# Mutations in a minibinder against a Rathayibacter iranicus nucleotidyltransferase

## The starting design

The starting design is a helical minibinder of 74 residues that sits across a helix and a strand of its target, a nucleotidyltransferase from Rathayibacter iranicus. All structures and effects described here come from computational prediction of the binding interface, not from measurement.

Target sequence: MLDRLLRAARLRPSIALEYLADDIRRLAHDHGLTDVRVFGSSARGTDDERSDVDLLVVAEPAVDFLRLAAFRARAEEILGFPVDVVVDVDGNDTVSGIRREAIPL

Starting binder sequence: MDPYDRIARLLRERGKFGSVRLVEAAAEAYEFLRSRYSPDEAMRRIEAVVAAASAEPDDESRRRAIRRFIERNQ

Backbone model:
Amino acid sequence: MLDRLLRAARLRPSIALEYLADDIRRLAHDHGLTDVRVFGSSARGTDDERSDVDLLVVAEPAVDFLRLAAFRARAEEILGFPVDVVVDVDGNDTVSGIRREAIPL
Amino acid sequence: MDPYDRIARLLRERGKFGSVRLVEAAAEAYEFLRSRYSPDEAMRRIEAVVAAASAEPDDESRRRAIRRFIERNQ
């Protein structure tokens, strides 16, 4: 049973996220990050085994770039796929499209 | 201020980026420049690299532009 779940989670990012969401939210909290959402192919359901995981987060004011980079790297280790992290910042036009697409983890 | 936080701020101020992977690419370019230039000069040059990358339409293209800068200046 566990072996099949682990193999299924490696098929594509959206499956891994389904089973590991709580672990990712806990990791985010430990790094000063909240409101974790998914966007991109995983959110649309068009992901495959070569797809990245795209996460949108809110960062507390004290969070510096090194902590964000540490979160991204650790999330990759947990999920088994490449991860990018985007910080949700008000007034950033690039993020507004992402914000509309993103769904709760 | 940590140079990586300065790079992240430069990208954010241009209204293009909150992407951690994009900041990492720019930080790699900054470290490359630091092997040749003083901290102040490397930062001025990275500002130009960030400005040029910001003209690209998406983050993959922006990261590619930054990587090309490193390749051309080896």

The binder's first two helices meet around the target's Phe65, and the loop between them runs past target Thr94 and Asp84. At the start of helix 2, binder Val20 pairs its backbone with the target strand at Val85, while binder Arg21 and Glu24 form salt bridges with target Asp52 and Arg72, respectively. Each trial mutates the best design so far, called the parent sequence.

## Trial 1: G15Y+E24D

Binder Gly15, in the loop, hydrogen-bonds through its backbone to target Thr94. Glu24 lies against target Phe65 and pairs with Arg72. Against the parent sequence, G15Y+E24D is predicted to make a far poorer binder. No reliable pose emerges. Tyrosine may not tolerate the backbone shape that glycine allows, or the shorter aspartate may fall short of the arginine.

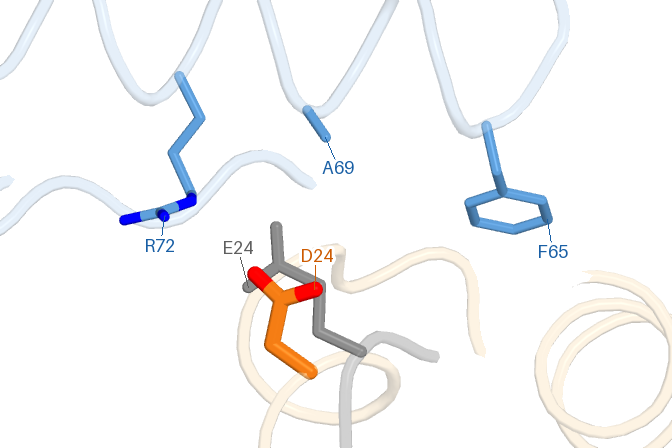
E24D beside target Phe65, Ala69 and Arg72, with the old side chain gray, the new one orange and target residues blue. The close-ups each come from a single predicted structure, whose polar contacts are dashed; a bond that most other predictions lack is treated as absent in the text.

## Trial 2: R21L+E24R

Binder Arg21 bridges to target Asp52, rests on Arg72 and Asp84, and hydrogen-bonds to Asp84 through its backbone. Glu24 supplies the other salt bridge. With R21L+E24R, predicted affinity falls sharply. The binder's placement becomes uncertain, plausibly because leucine cannot pair with an acid and the new Arg24 would face the target's positive Arg72.

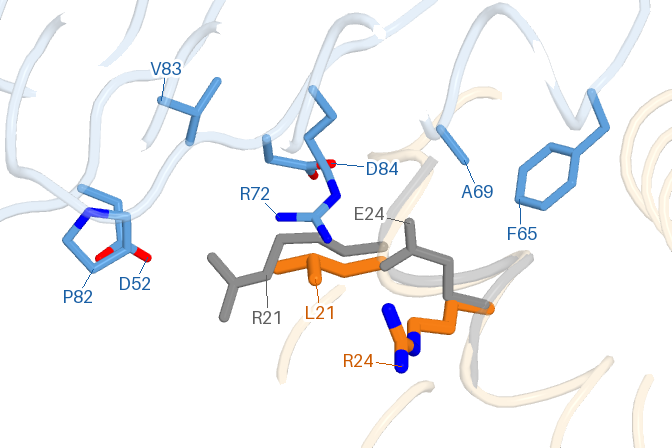
R21L+E24R overlaid on the earlier pose, near target Asp52, Phe65, Arg72 and Asp84.

## Trial 3: S19D+R62D

Binder Ser19 hydrogen-bonds to target Asp84, while Arg62, in helix 4, has no consistent target contact. Predicted binding by the S19D+R62D variant trails far behind the parent sequence, and no dependable pose is found. Asp19 would set one carboxylate against another, though the charge reversal at position 62 could also disturb the binder.

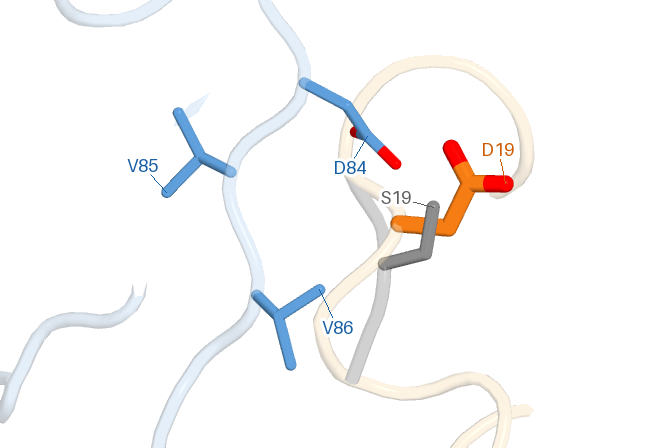
S19D overlaid on the earlier pose, near target Asp84, Val85 and Val86.

## Trial 4: D5K+R21Q

Binder Asp5, in helix 1, hydrogen-bonds to the backbone of target Phe65, and Arg21 pairs with target Asp52. With D5K+R21Q built in, the target is expected to find a much looser partner. The complex cannot be modelled with confidence. Lysine cannot accept a hydrogen bond as aspartate does, and glutamine cannot form a salt bridge, so either loss may matter.

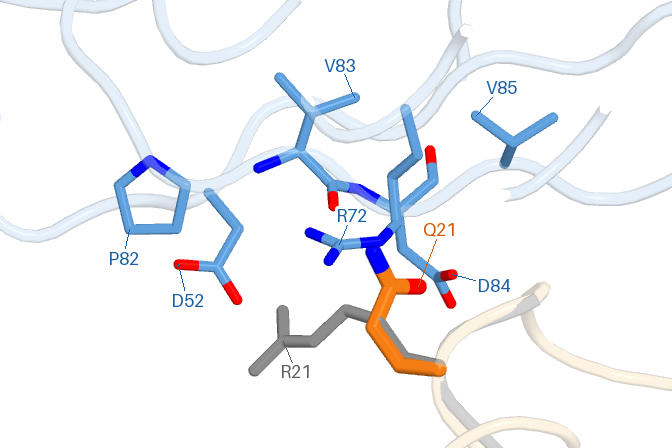
R21Q overlaid on the earlier pose, near target Asp52, Arg72 and Asp84.

## Trial 5: R21Q+E24D

Binder Arg21 and Glu24 are the charged partners of target Asp52 and Arg72. Introduced together, R21Q+E24D is a major setback for predicted binding. The variant has no convincing pose. Both replacements remain polar, which suggests that polarity is insufficient without the charge at position 21, the reach at position 24, or both.

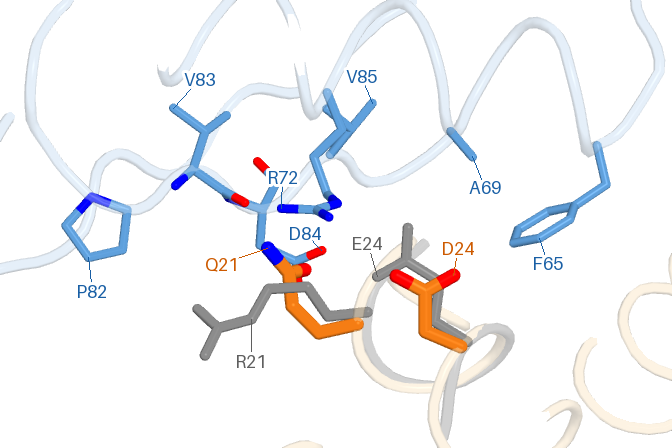
R21Q+E24D overlaid on the earlier pose, near target Phe65, Arg72 and Asp84.

## Trial 6: V23K+R63E

Binder Val23, in helix 2, rests on target Phe65, and Arg63, in helix 4, only grazes target Asp84. V23K+R63E is predicted to leave the binder much weaker than the parent sequence. Its position on the target is unresolved. Lysine would bring charge into a hydrophobic contact, and glutamate would add an acid near an acid; either could be responsible.

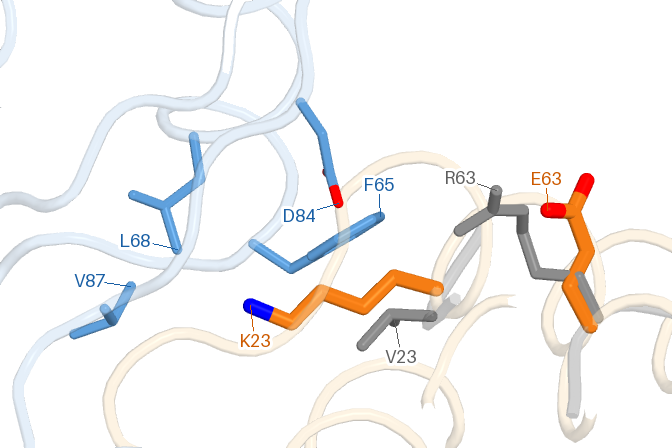
V23K+R63E overlaid on the earlier pose, near target Phe65, Leu68, Asp84 and Val87.

## Trial 7: V20F

Binder Val20 nestles among target Phe65, Leu68, Ala69, Arg72 and Val85. When it becomes phenylalanine, computed affinity drops steeply. No trustworthy pose remains. The pocket probably cannot hold a ring without pushing the binder's backbone away from the target strand.

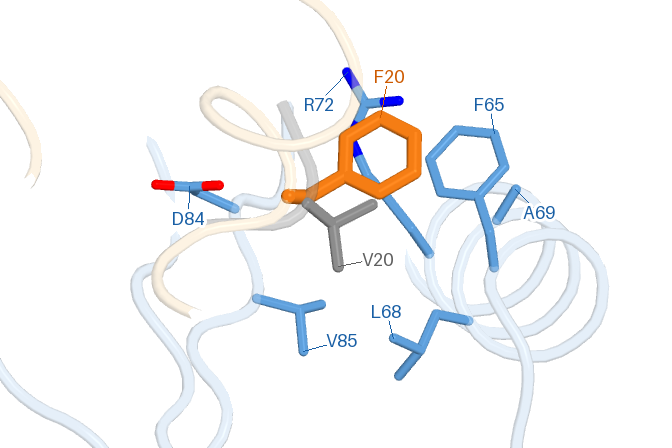
V20F among target Phe65, Leu68, Ala69, Arg72 and Val85.

## Trial 8: V20A

V20A shrinks the same binder valine, which sits between the target's helix and strand. Predicted binding falls far short of the parent sequence, again without a reliable pose. Alanine probably leaves the pocket underfilled. Together with V20F, this points to a site that selects closely for size and shape.

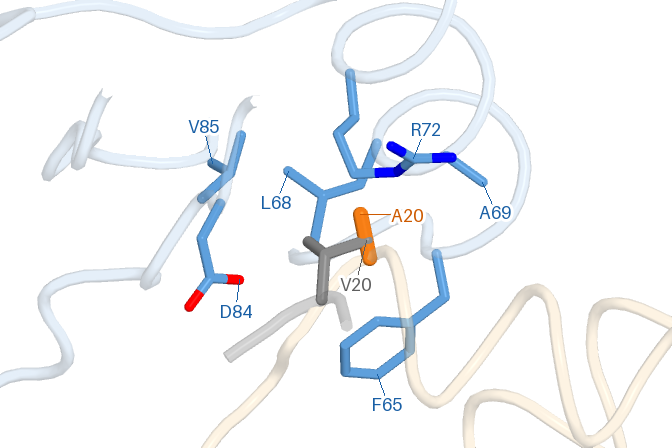
V20A among target Phe65, Leu68, Ala69, Arg72 and Val85.

## Trial 9: G18M

Binder Gly18, in the loop, brushes target Val85, Val86 and Val87. If G18M is introduced, the target is expected to find an essentially unchanged partner. Methionine touches the same valines just as lightly, so its hydrophobic side chain apparently finds nothing to fill.

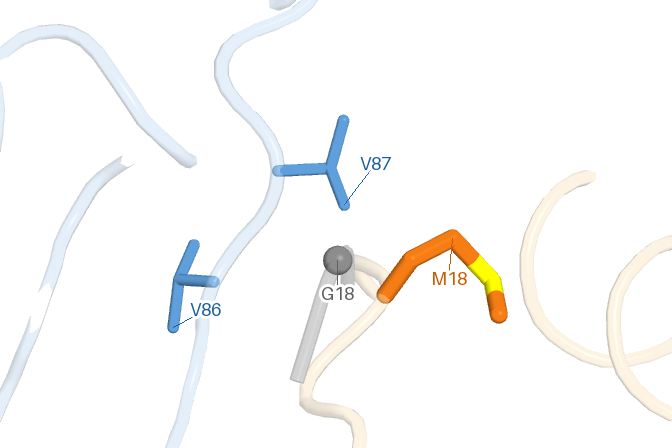
G18M beside target Val86 and Val87.

## Trial 10: G18S

G18S puts a small polar side chain on the binder glycine that skims the target strand. The mutation is about neutral for predicted binding. Serine keeps the faint contacts and adds another with target Val89. Position 18 seems permissive, since neither replacement matters much.

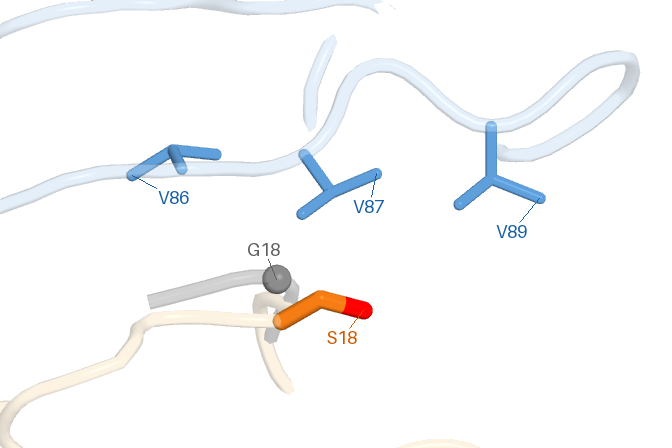
G18S beside target Val86, Val87 and Val89.

## Trial 11: D5E+V20Q

Binder Asp5 bonds to the backbone of target Phe65, and Val20 occupies the pocket beside that residue. Against the parent sequence, D5E+V20Q is predicted to give a far poorer binder. No clear pose is obtained. Burying a polar amide would be costly, consistent with the sensitivity of position 20, but the longer acid at position 5 may contribute.

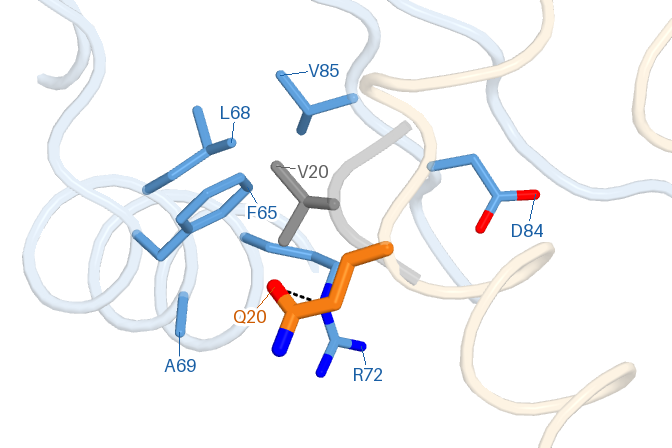
V20Q among target Phe65, Leu68, Ala69, Arg72 and Val85.

## Trial 12: D2N+E24K

Binder Asp2 has no lasting target contact, whereas Glu24 meets target Phe65 and Arg72. With D2N+E24K, modelled affinity falls a long way, and the binder cannot be placed reliably. The likelier cause is Lys24, which would turn attraction to the target's arginine into repulsion, although it is not tested alone.

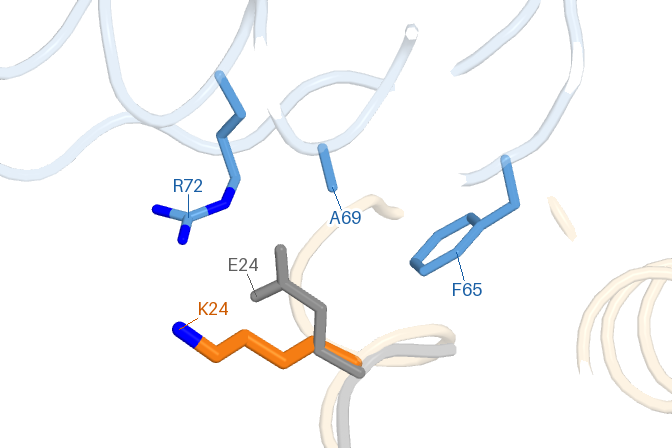
E24K overlaid on the earlier pose, near target Phe65, Ala69 and Arg72.

## Trial 13: A8H+F17L

Neither binder Ala8, in helix 1, nor Phe17, in the loop, touches the target consistently. Predicted binding by the A8H+F17L variant surpasses that of the parent sequence. His8 rests on target Phe65, and Leu17 settles against target Val86, Thr94 and Ile98. Histidine probably reaches where alanine cannot, and leucine may fit the largely nonpolar patch better than a rigid ring. Their separate contributions are unknown, and both are carried forward.

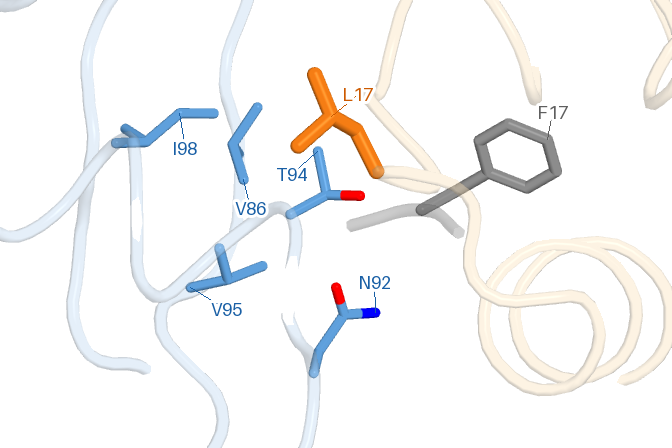
F17L beside target Val86, Thr94 and Ile98.

## Trial 14: Y4R

Binder Tyr4, in helix 1, lies against target Phe65 and Leu66. With Y4R added, the target is expected to find a tighter partner. Arg4 keeps only the Phe65 contact, and binder Asp5 now also leans on that ring, while Gly15 loses its bond to target Thr94. Arginine can lie favorably along an aromatic ring, but the contacts do not clearly explain the gain. Y4R joins the parent sequence.

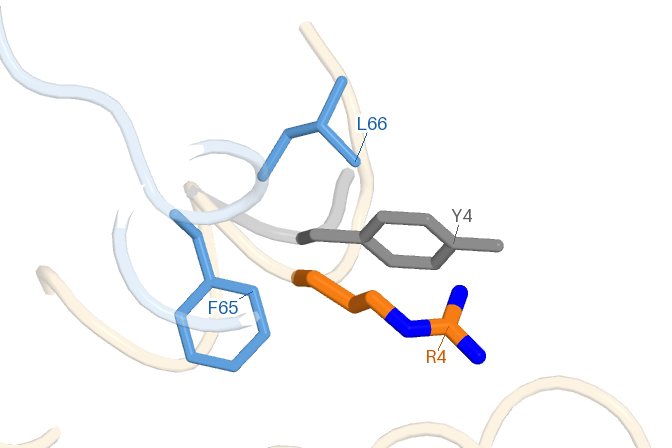
Y4R beside target Phe65 and Leu66.

## Trial 15: D5N+L17P

Binder Asp5 touches and hydrogen-bonds to target Phe65 but sits near the like-charged target Asp64. Leu17 contacts target Val86 and Thr94. D5N+L17P is a setback for predicted binding. Asn5 keeps the hydrogen bond and removes the repulsion but no longer rests on the ring, and Pro17 shifts to target Val95. Binder Lys16 loses a backbone bond to target Asn92, and Arg21 leaves target Arg72. Proline may reshape the loop, outweighing any relief of charge.

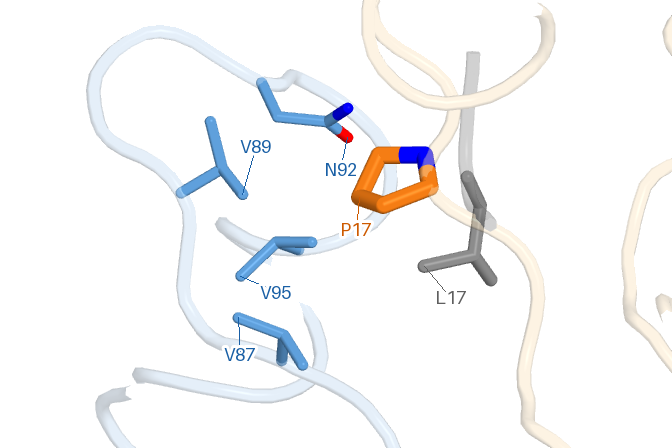
L17P with the old binder overlaid on the new pose, near target Val87, Val89, Asn92 and Val95.

## Trial 16: I7L+R12V

In helix 1, binder Ile7 makes no regular target contact, and Arg12 now only skims target Val89 and Asn92. I7L+R12V is predicted to leave binding about level with the parent sequence. Leu7 stays off the target, while Val12 fits against Val89 and bonds through its backbone to Asn92. Binder Gly15 regains its bond to target Thr94, and Arg21 no longer crowds target Arg72. These contacts do not explain the lack of gain, and the pair is not kept.

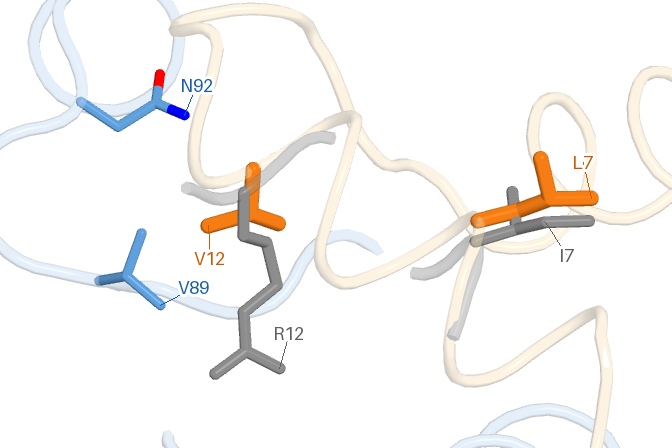
I7L+R12V, shown with target Val89 and Asn92.

## Trial 17: R21D+E41S

Binder Arg21 pairs with target Asp52 and lies against Asp84 and the like-charged Arg72. Glu41, in helix 3, has no stable target contact. With R21D+E41S, predicted affinity falls sharply, and no credible pose is found. An aspartate between two target acids is the probable cause, in keeping with the poor results of the other variants that lose this positive charge.

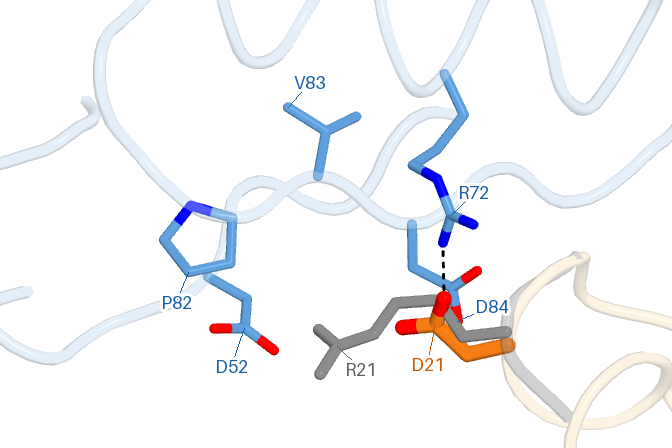
R21D near target Asp52, Arg72 and Asp84.

## Trial 18: D5R+H8L

Binder Asp5 and His8 both rest on target Phe65, with Asp5 also bonding to its backbone near target Asp64. Predicted binding by D5R+H8L lags far behind the parent sequence. Neither new residue holds a target contact. Binder Lys16 loses its bond to target Asn92, though Leu17 picks up target Val95. Arginine gains no salt bridge with Asp64, and helix 1 probably loses much of its grip on Phe65.

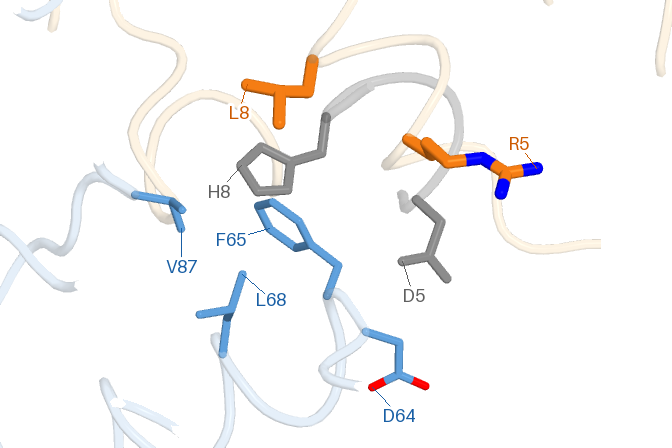
D5R+H8L near target Asp64, Phe65, Leu68 and Val87.

## Trial 19: R12V+A51V

Binder Arg12 lightly touches target Val89 and Asn92, and Ala51, in helix 3, has no persistent target contact. With R12V+A51V built in, the target is expected to find a tighter partner. Val12 again meets Val89 and bonds to Asn92, Gly15 recovers its bond to target Thr94, and Val51 stays off the target. Meanwhile, binder Asp5 stops resting on target Phe65, Arg63 loses a salt bridge with target Asp84, and Asp59 approaches the like-charged target Asp52.

Compact valine may let the loop seat closer, but R12V brings no net gain when paired with I7L. Val51 could help within the binder, or Leu7 could mask a benefit, so neither new mutation earns sole credit. Both are kept.

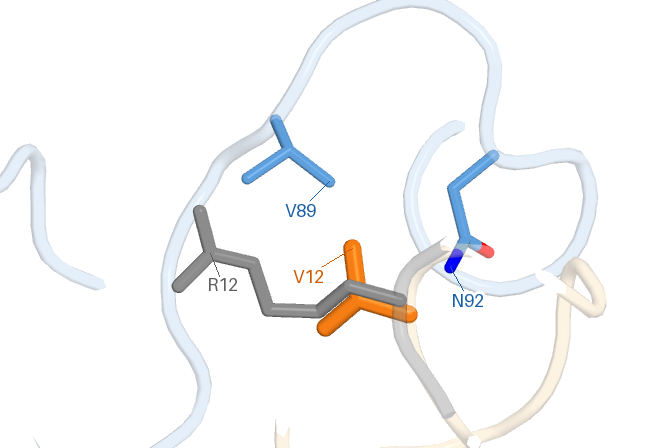
R12V beside target Val89 and Asn92.

## The final design

The best design overall carries Y4R+A8H+R12V+F17L+A51V. It is predicted to bind far better than the starting design, with a confidently modelled interface.

Final binder sequence: MDPRDRIHRLLVERGKLGSVRLVEAAAEAYEFLRSRYSPDEAMRRIEAVVVAASAEPDDESRRRAIRRFIERNQ

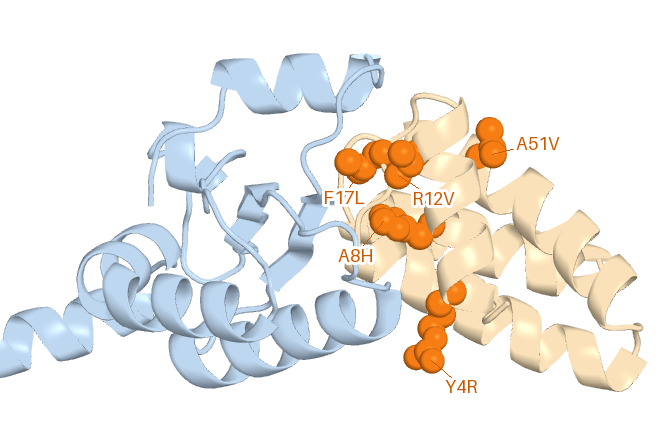
The final complex, with the target pale blue, the binder pale orange and the side chains that differ from the start as orange spheres.

## What the target wants from a binder

The predictions favor valine at binder position 20, filling the pocket by target Phe65 and Val85 while its backbone pairs with the strand. Both a larger ring and a smaller methyl group fare badly there. Around it, they favor positive Arg21 for target Asp52, a long acid at position 24 for target Arg72, Ser19 for target Asp84 and nonpolar Val23 for target Phe65. Evidence for these neighbors comes from paired mutations and is less direct.

In helix 1, the favored arrangement surrounds target Phe65 with Arg4, His8 and the hydrogen-bond acceptor Asp5. Compact nonpolar residues at positions 12 and 17 meet target Val89 and Val86, while the backbones of residues 12, 15 and 16 bond to target Asn92 and Thr94. Position 18 tolerates methionine or serine.

The changes to avoid, on these predictions, are resizing Val20, placing acids at 19 or 21, placing positive charges at 5, 23 or 24, and altering the loop with tyrosine at 15 or proline at 17.